Designing a minibinder against a group-specific protein from Bacilli

The target, a group-specific protein from Bacilli: MYKELSSGVKISITRSISTSFESYLASIGWDEERFSMEDFIASWQSYFQQNAAWIEKIPSDVLMSTEFHEEMAQKIDEVIAKILNEEPTAKQVETIEALQKGLDTNYTYDCKAEAAYIEQLLKEKQK

The starting binder, 65 residues long: DDDDDDDDDNSRKFRKALFLFLEALWSGKDPDEEAKAVNKEFAKLVRAMRKNRRERRRRRRRRRQ

Here is the predicted structure of the unmutated complex.
């Protein structure tokens, strides 16, 4: 059962979701019209099959259980909500304002992760 | 209208749709209908989060005045 998994396994699952979600959004340029839950989930599966040891530590009868699937849906919702609701830092806002003034751009962003993507995109435009 | 209750409802609906999508996908079934549903619920969830964030920022700015 999911609740009987170690804290290390649960933390690894959570980190695999957050890493994959941020990477997927960056790959589609944070464009809502390009977002596909199927594509995100496929990206997450590819990530943990290649990079996360936690998949090997979970018995296959747990992985196939309704309880595990419910817990994964809950974890994904929690991680996404945390990422999308985290405010940009004051330093990110200041940096982006200066970059956009110099580049004459007007990108918008709503959360810390999106601000990080926009900052990187703007810094690459300077090159 | 009761805008704050909609956020809890959207999260619950998204989790349910996502659970059904994961169930279909990991059971080796065709998840096409579940994928459509989860994408629809995710779009609603994101829209509600953006609305609430803008309202909190406006209230915070006004309280500093």
């Amino acid at each position: 059962m999911y609740k009987e998994l170690s804290s290390g396994v649960k933390i690894s699952i959570t980190r695999s979701i957050s890493t994959s979600f941020e990477s997927y959004l960056a790959s589609i340029g944070w464009d809502e019209e390009r977002f596909s839950m199927e594509d995100f989930i496929a990206s997450w599966q590819s990530y943990f099959q290649q990079n996360a040891a936690w998949i090997e530590k979970i018995p296959s009868d747990v992985l196939m259980s309704t309880e595990f699937h419910e817990e994964m849906a809950q974890k994904i919702d929690e991680v996404i909500a945390k990422i999308l609701n985290e405010e940009p830092t004051a330093k990110q806002v200041e940096t982006i304002e200066a970059l956009q003034k110099g580049l004459d751009t007007n990108y918008t962003y709503d959360c810390k992760a999106e601000a990080a993507y926009i900052e990187q995109l703007l810094k690459e435009k300077q090159k | 209208d009761d805008d704050d209750d909609d956020d809890d409802d959207n999260s619950r609906k998204f989790r349910k749709a996502l659970f059904l999508f994961l169930e279909a996908l990991w059971s080796g079934k065709d998840p096409d209908e579940e994928a459509k549903a989860v994408n629809k619920e995710f779009a609603k969830l994101v829209r509600a989060m953006r609305k609430n964030r803008r309202e909190r920022r406006r209230r915070r700015r006004r309280r500093r005045q």

The site is mostly helical. Target Phe35, Met37, Ile41, Met72, Ile76 and Ile80 form a nonpolar surface, bordered by acidic residues including Glu32, Glu38, Asp77 and Asp110. The binder lays two helices across it. All structures and outcomes here are computed, not measured.

Each step makes substitutions in the template, the best design so far. Substituted residues always belong to the binder, and the residues they touch belong to the target.

1. The substitutions are L18F, A35H and R53H. Leu18 touches Met37, Ala73 and Ile76, Ala35 meets Glu38, and Arg53 hydrogen-bonds to the backbone of Leu84 and Asp110. By the calculation, the set appears to compromise binding and is dropped. Phe18 adds Ile41 and Met72, His35 bonds to the Glu38 backbone, and His53 loses Leu84. Binder Leu22 gives up Ile41 and Ala73, so the larger Phe18 may crowd its neighbour.

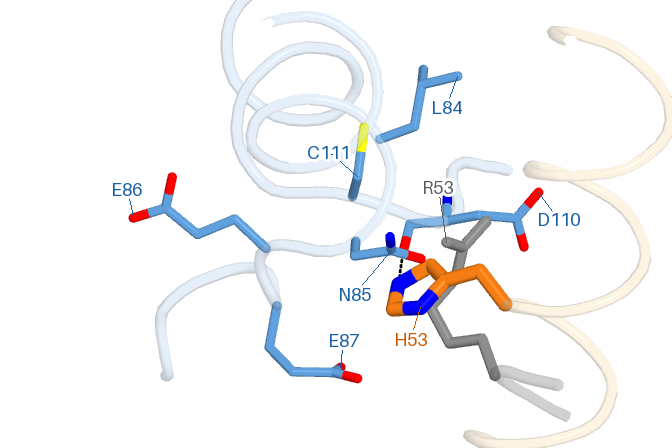
R53H near target Leu84, Asn85 and Asp110, with the old side chain gray, the new one orange and target residues blue. The close-ups each come from a single predicted structure, whose polar contacts are dashed; some don't hold up in repeat predictions, and the text doesn't count them.

2. Next come L22T, W26R and V46D. Leu22 rests on Ile41, Met72 and Ala73, Trp26 lies against Trp44, Gln45, His69 and Met72, and Val46 grazes Glu32 and Leu84. In predicted binding, the variant falls far behind the template and is discarded. No reliable pose emerges, plausibly because polar groups replace side chains that covered nonpolar surface.

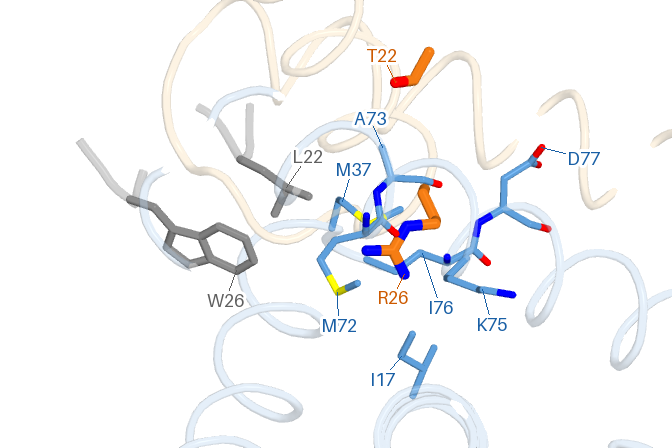
W26R and L22T, laid onto the template's pose, with target Met37, Met72 and Ile76.

3. This step combines F14A, V38L and R50M. Phe14 touches Met37 and Asp77, Val38 touches Met37, and Arg50 forms salt bridges with Glu32 and Asp110. The computed affinity trails far behind that of the template, which stays. Ala14 and Leu38 make little contact, while Met50 lies against Trp30, Glu32 and Leu84. Lost packing and lost charge pairing probably both contribute.

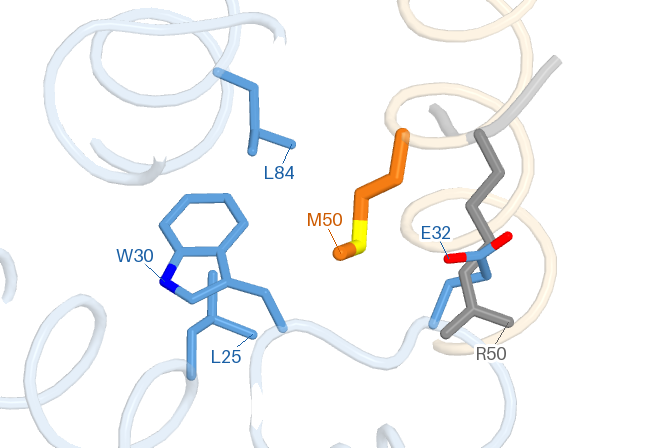
R50M near target Trp30, Glu32 and Leu84, with the old binder laid onto the new pose.

4. Consider S11H, F19L and R53E. Ser11 hydrogen-bonds to Asp77, Phe19 covers Thr66, His69 and Glu70, and Arg53 holds the backbone of Leu84 and Asp110. The model expects binding to hold about level, and the template stays. His11 keeps the Asp77 bond, and Leu19 retains His69 and Glu70. Glu53 loses the backbone bonds and approaches the like-charged Glu87, but a new salt bridge from binder Arg54 to Asp110 may compensate.

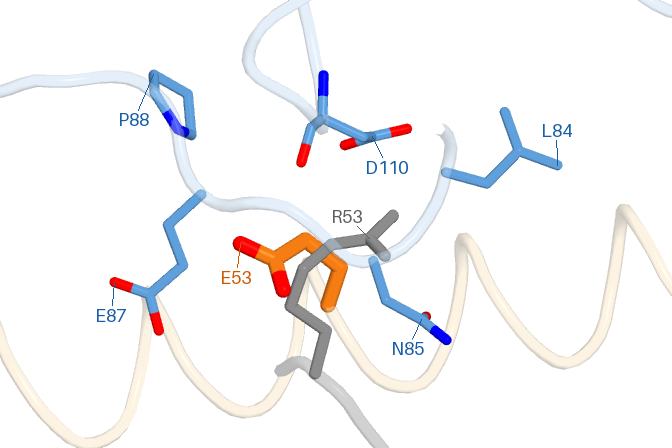
R53E near target Leu84, Glu87 and Asp110.

5. Now take F14L, F19N and L25F. Phe14 sits on Met37 and Asp77, Phe19 spans Thr66, His69 and Glu70, and Leu25 brushes Ile41 and Gln45. In the prediction, the set appears roughly neutral and is not kept. Leu14 shifts to Ile80, Asn19 retains only Glu70, and Phe25 settles against Ile41 and Gln45. The added packing may offset the losses, and neither original ring seems indispensable.

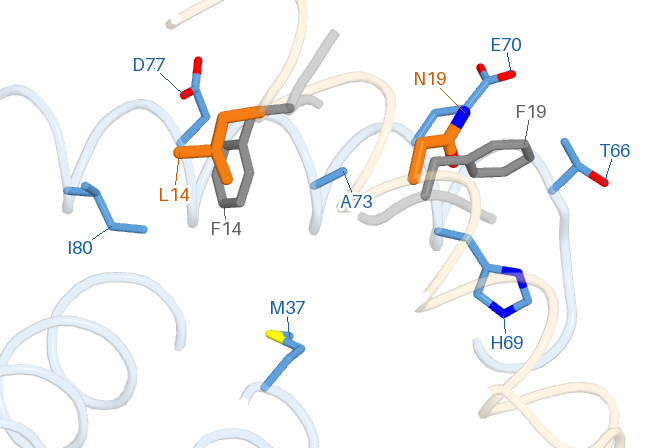
F19N and F14L near target Met37, Glu70 and Ile80.

6. The substitutions are F19V, L22I and F42L. Phe19 covers Thr66, His69 and Glu70, Leu22 meets Ile41, Met72 and Ala73, and Phe42 nestles among target Phe21, Phe35, Met37 and Ile80. For modelled binding, this is a large setback, so the template stands. Val19 keeps only Glu70, Ile22 trades Ile41 and Met72 for His69, and Leu42 loses target Phe21 and Ile80. All remain hydrophobic, which suggests that shape matters too.

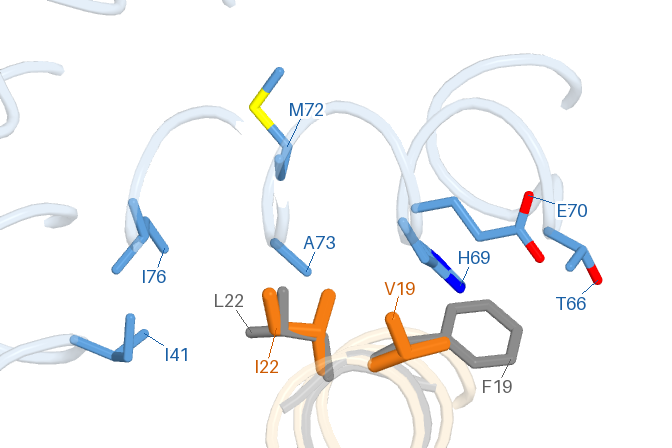
L22I and F19V near target Ile41, His69, Glu70 and Met72.

7. Next are F14Y, L22K and L45M. Phe14 contacts Met37 and Asp77, Leu22 contacts Ile41, Met72 and Ala73, and Leu45 only skims Asp77. The expected affinity lies far below the template's, and the set is dropped. The binder cannot be placed with confidence. One likely cost is putting a charged lysine against nonpolar side chains.

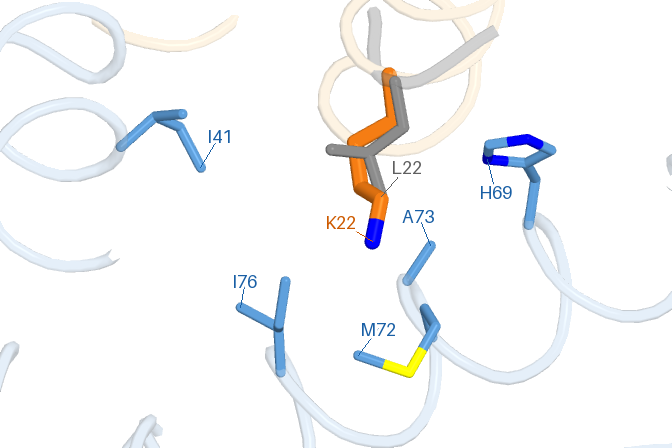
L22K near target Ile41, Met72 and Ala73.

8. This step makes F21Q, N39D and L45I. Binder Phe21 leans on Glu38 and Ile41, Asn39 hydrogen-bonds to Glu38 and the Met37 backbone, and Leu45 grazes Asp77. The model expects binding to fall sharply, so nothing carries forward. Gln21 keeps its partners and adds Met37, while Ile45 makes no lasting contact. Asp39 retains the backbone bond but sets a negative charge beside Glu38, where repulsion is plausible.

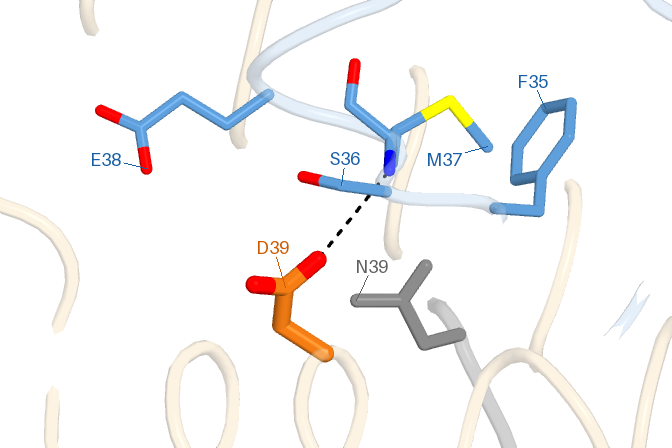
N39D near target Met37 and Glu38.

9. Consider F19I, F21A and R53K. Phe19 touches Thr66, His69 and Glu70, binder Phe21 touches Glu38 and Ile41, and Arg53 bonds to Leu84 and Asp110. As modelled, the set appears to weaken binding and is discarded. Lys53 gains backbone bonds and a salt bridge to Glu87. However, Ile19 leaves Thr66 and His69, and Ala21 reaches only Met37. The lost aromatic packing may outweigh the polar gains.

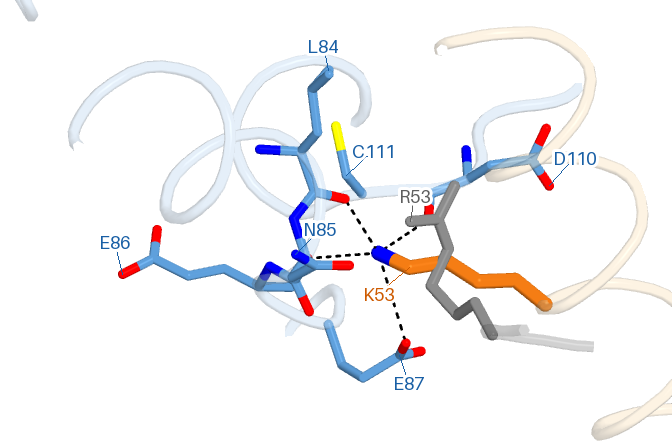
R53K near target Asn85, Glu86, Glu87 and Asp110.

10. Now take F14K, F19V and N39M. Phe14 lies on Met37 and Asp77, Phe19 on Thr66, His69 and Glu70, and Asn39 bonds to Met37 and Glu38. In predicted binding, this is a long way back from the template, which remains. Without a dependable pose, the new contacts are unknown. Methionine cannot reproduce the amide's hydrogen bonding, and lysine may suit Met37 poorly.

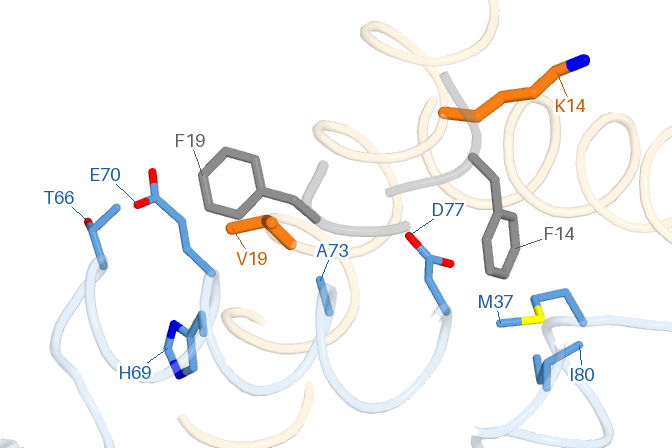
F19V and F14K near target Met37, Glu70 and Asp77.

11. The substitutions are F19Y, F21R and W26Q. Phe19 meets Thr66, His69 and Glu70, binder Phe21 meets Glu38 and Ile41, and Trp26 meets Trp44, Gln45, His69 and Met72. The computed affinity falls far short of the template's, and the set is dropped. No trustworthy pose results. Removing the rings at 21 and 26 probably uncovers nonpolar target surface.

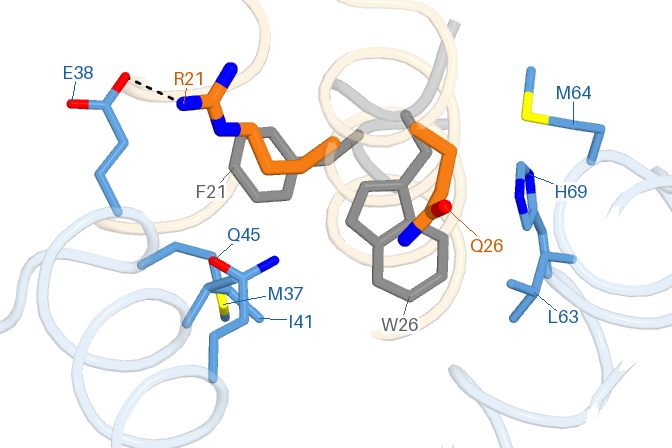
W26Q and F21R with target Glu38, Ile41, Gln45 and His69.

12. Next come F19N, R50E and R53L. Phe19 covers Thr66, His69 and Glu70, Arg50 pairs with Glu32 and Asp110, and Arg53 bonds to Leu84 and Asp110. The model expects binding to fall, and the template stays. Asn19 loses Thr66, Leu53 loses the backbone bonds, and Glu50 faces the like-charged Glu32. Since positions 19 and 53 tolerate change in steps 4 and 5, the charge reversal at 50 is the likeliest cause.

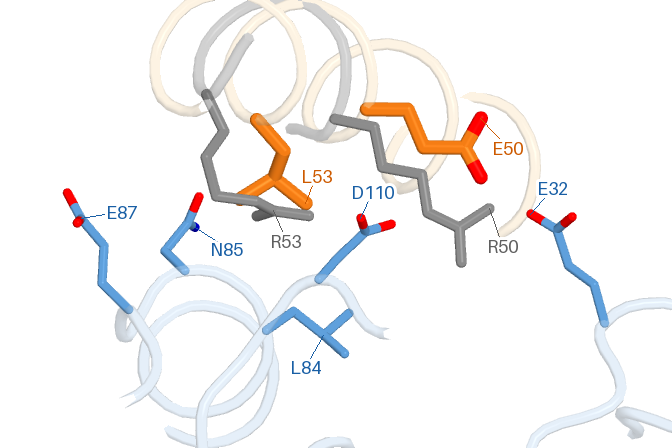
R53L and R50E near target Glu32, Leu84 and Asp110.

13. This step combines F21Y, A43L and L45W. Binder Phe21 rests on Glu38 and Ile41, Ala43 has no regular partner, and Leu45 brushes Asp77. By the calculation, the set appears to boost binding, and it becomes the template. Tyr21 keeps the same partners, Leu43 reaches Phe35, and Trp45 spreads over Asp77, Ile80 and Ala81. The larger side chains probably cover unused surface, though none can be credited alone.

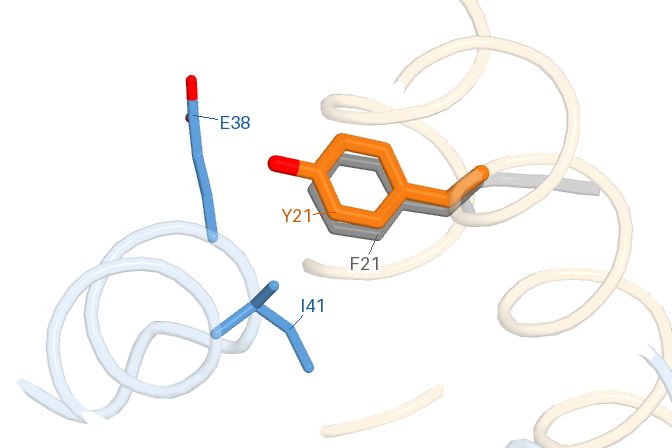
F21Y near target Glu38 and Ile41.

14. Consider F19Y, L22A and V38F. Phe19 touches Thr66, His69 and Glu70, Leu22 touches Ile41, Met72 and Ala73, and Val38 touches Met37. In modelled binding, this is a large loss relative to the template, which stays. The pose is too uncertain to read. Alanine may leave a gap at 22, and phenylalanine may be too bulky at 38.

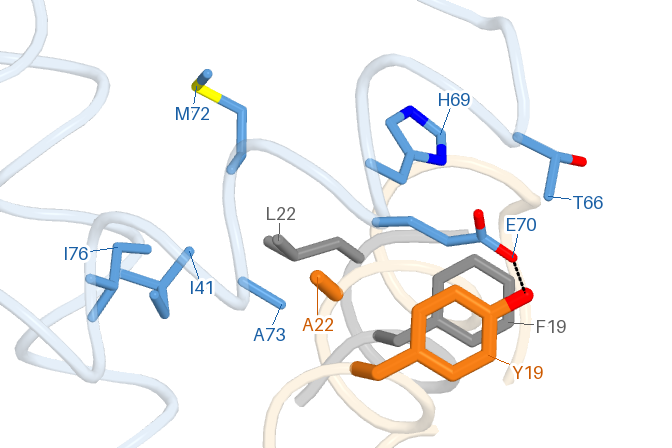
F19Y and L22A near target Ile41, His69 and Met72.

15. Now take R15Q, F42M and R50W. Arg15 bonds to Gln74 and pairs with Asp77, Phe42 fills the patch around Phe35 and Ile80, and Arg50 pairs with Glu32, Asp110 and Glu114. The predicted affinity trails the template's by a wide margin, so the set is discarded. Gln15 hydrogen-bonds to Asp77, Met42 keeps most of the ring's partners, and Trp50 leans on Trp30 and Glu32. The lost salt bridges at 50 and the lost ring at 42 may both matter.

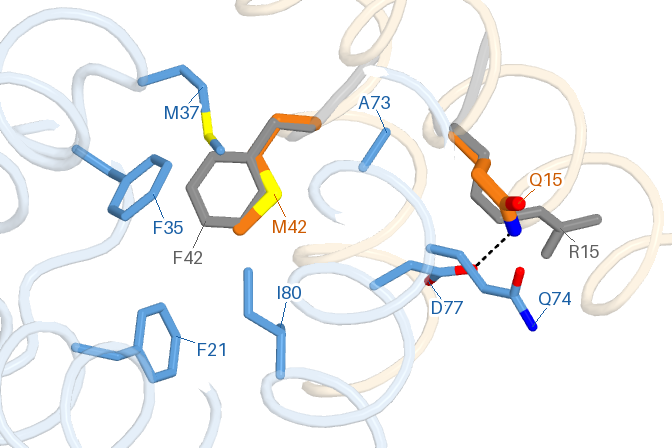
F42M and R15Q near target Phe35, Gln74, Asp77 and Ile80.

16. The substitutions are R15I, E23D and M49I. Arg15 engages Gln74 and Asp77, Glu23 hydrogen-bonds to Thr66 and His69, and Met49 touches Leu84 and Asn85. The model expects binding to rise, and the variant becomes the template. Ile15 lies against Ala73, Gln74 and Asp77 without a salt bridge, Asp23 keeps His69, and Ile49 keeps Leu84. Nonpolar packing at 15 may help, but the contacts do not clearly explain the gain.

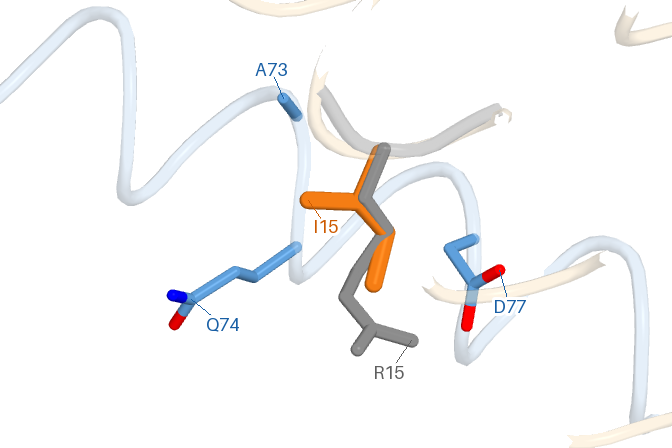
R15I near target Ala73, Gln74 and Asp77.

The best design overall carries F21Y, A43L and L45W from step 13, and R15I, E23D and M49I from step 16: DDDDDDDDDNSRKFIKALFLYLDALWSGKDPDEEAKAVNKEFLKWVRAIRKNRRERRRRRRRRRQ

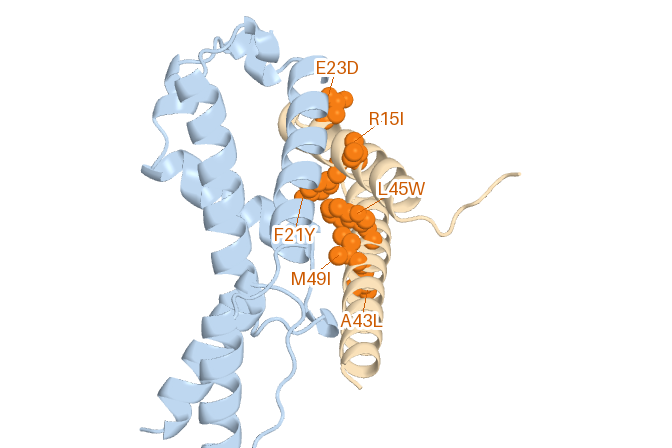
The final complex, with the target pale blue, the binder pale orange and side chains that differ from the start as orange spheres.

What does this target want from a binder? Substitutions come in groups here, so preferences at single positions are inferences. On the binder's first helix, the predictions favor a fitted hydrophobic face: Leu18 and Leu22 against target Ile41 and Ala73, an aromatic ring at 21, and Trp26 beside target Trp44. On the second helix, they favor Phe42 with large nonpolar neighbours at 43 and 45, covering target Phe35 and Ile80.

Around this core, the predictions favor a neutral hydrogen-bonding amide at binder position 39 and arginine at 50, facing target Glu32, Asp110 and Glu114. Binder positions 11, 14, 15, 19 and 53 allow some variation. They disfavor every tested set that replaces binder Leu22, Trp26, Asn39, Phe42 or Arg50. Avoid shrinking or charging the core, and avoid placing acidic side chains beside target Glu32 or Glu38.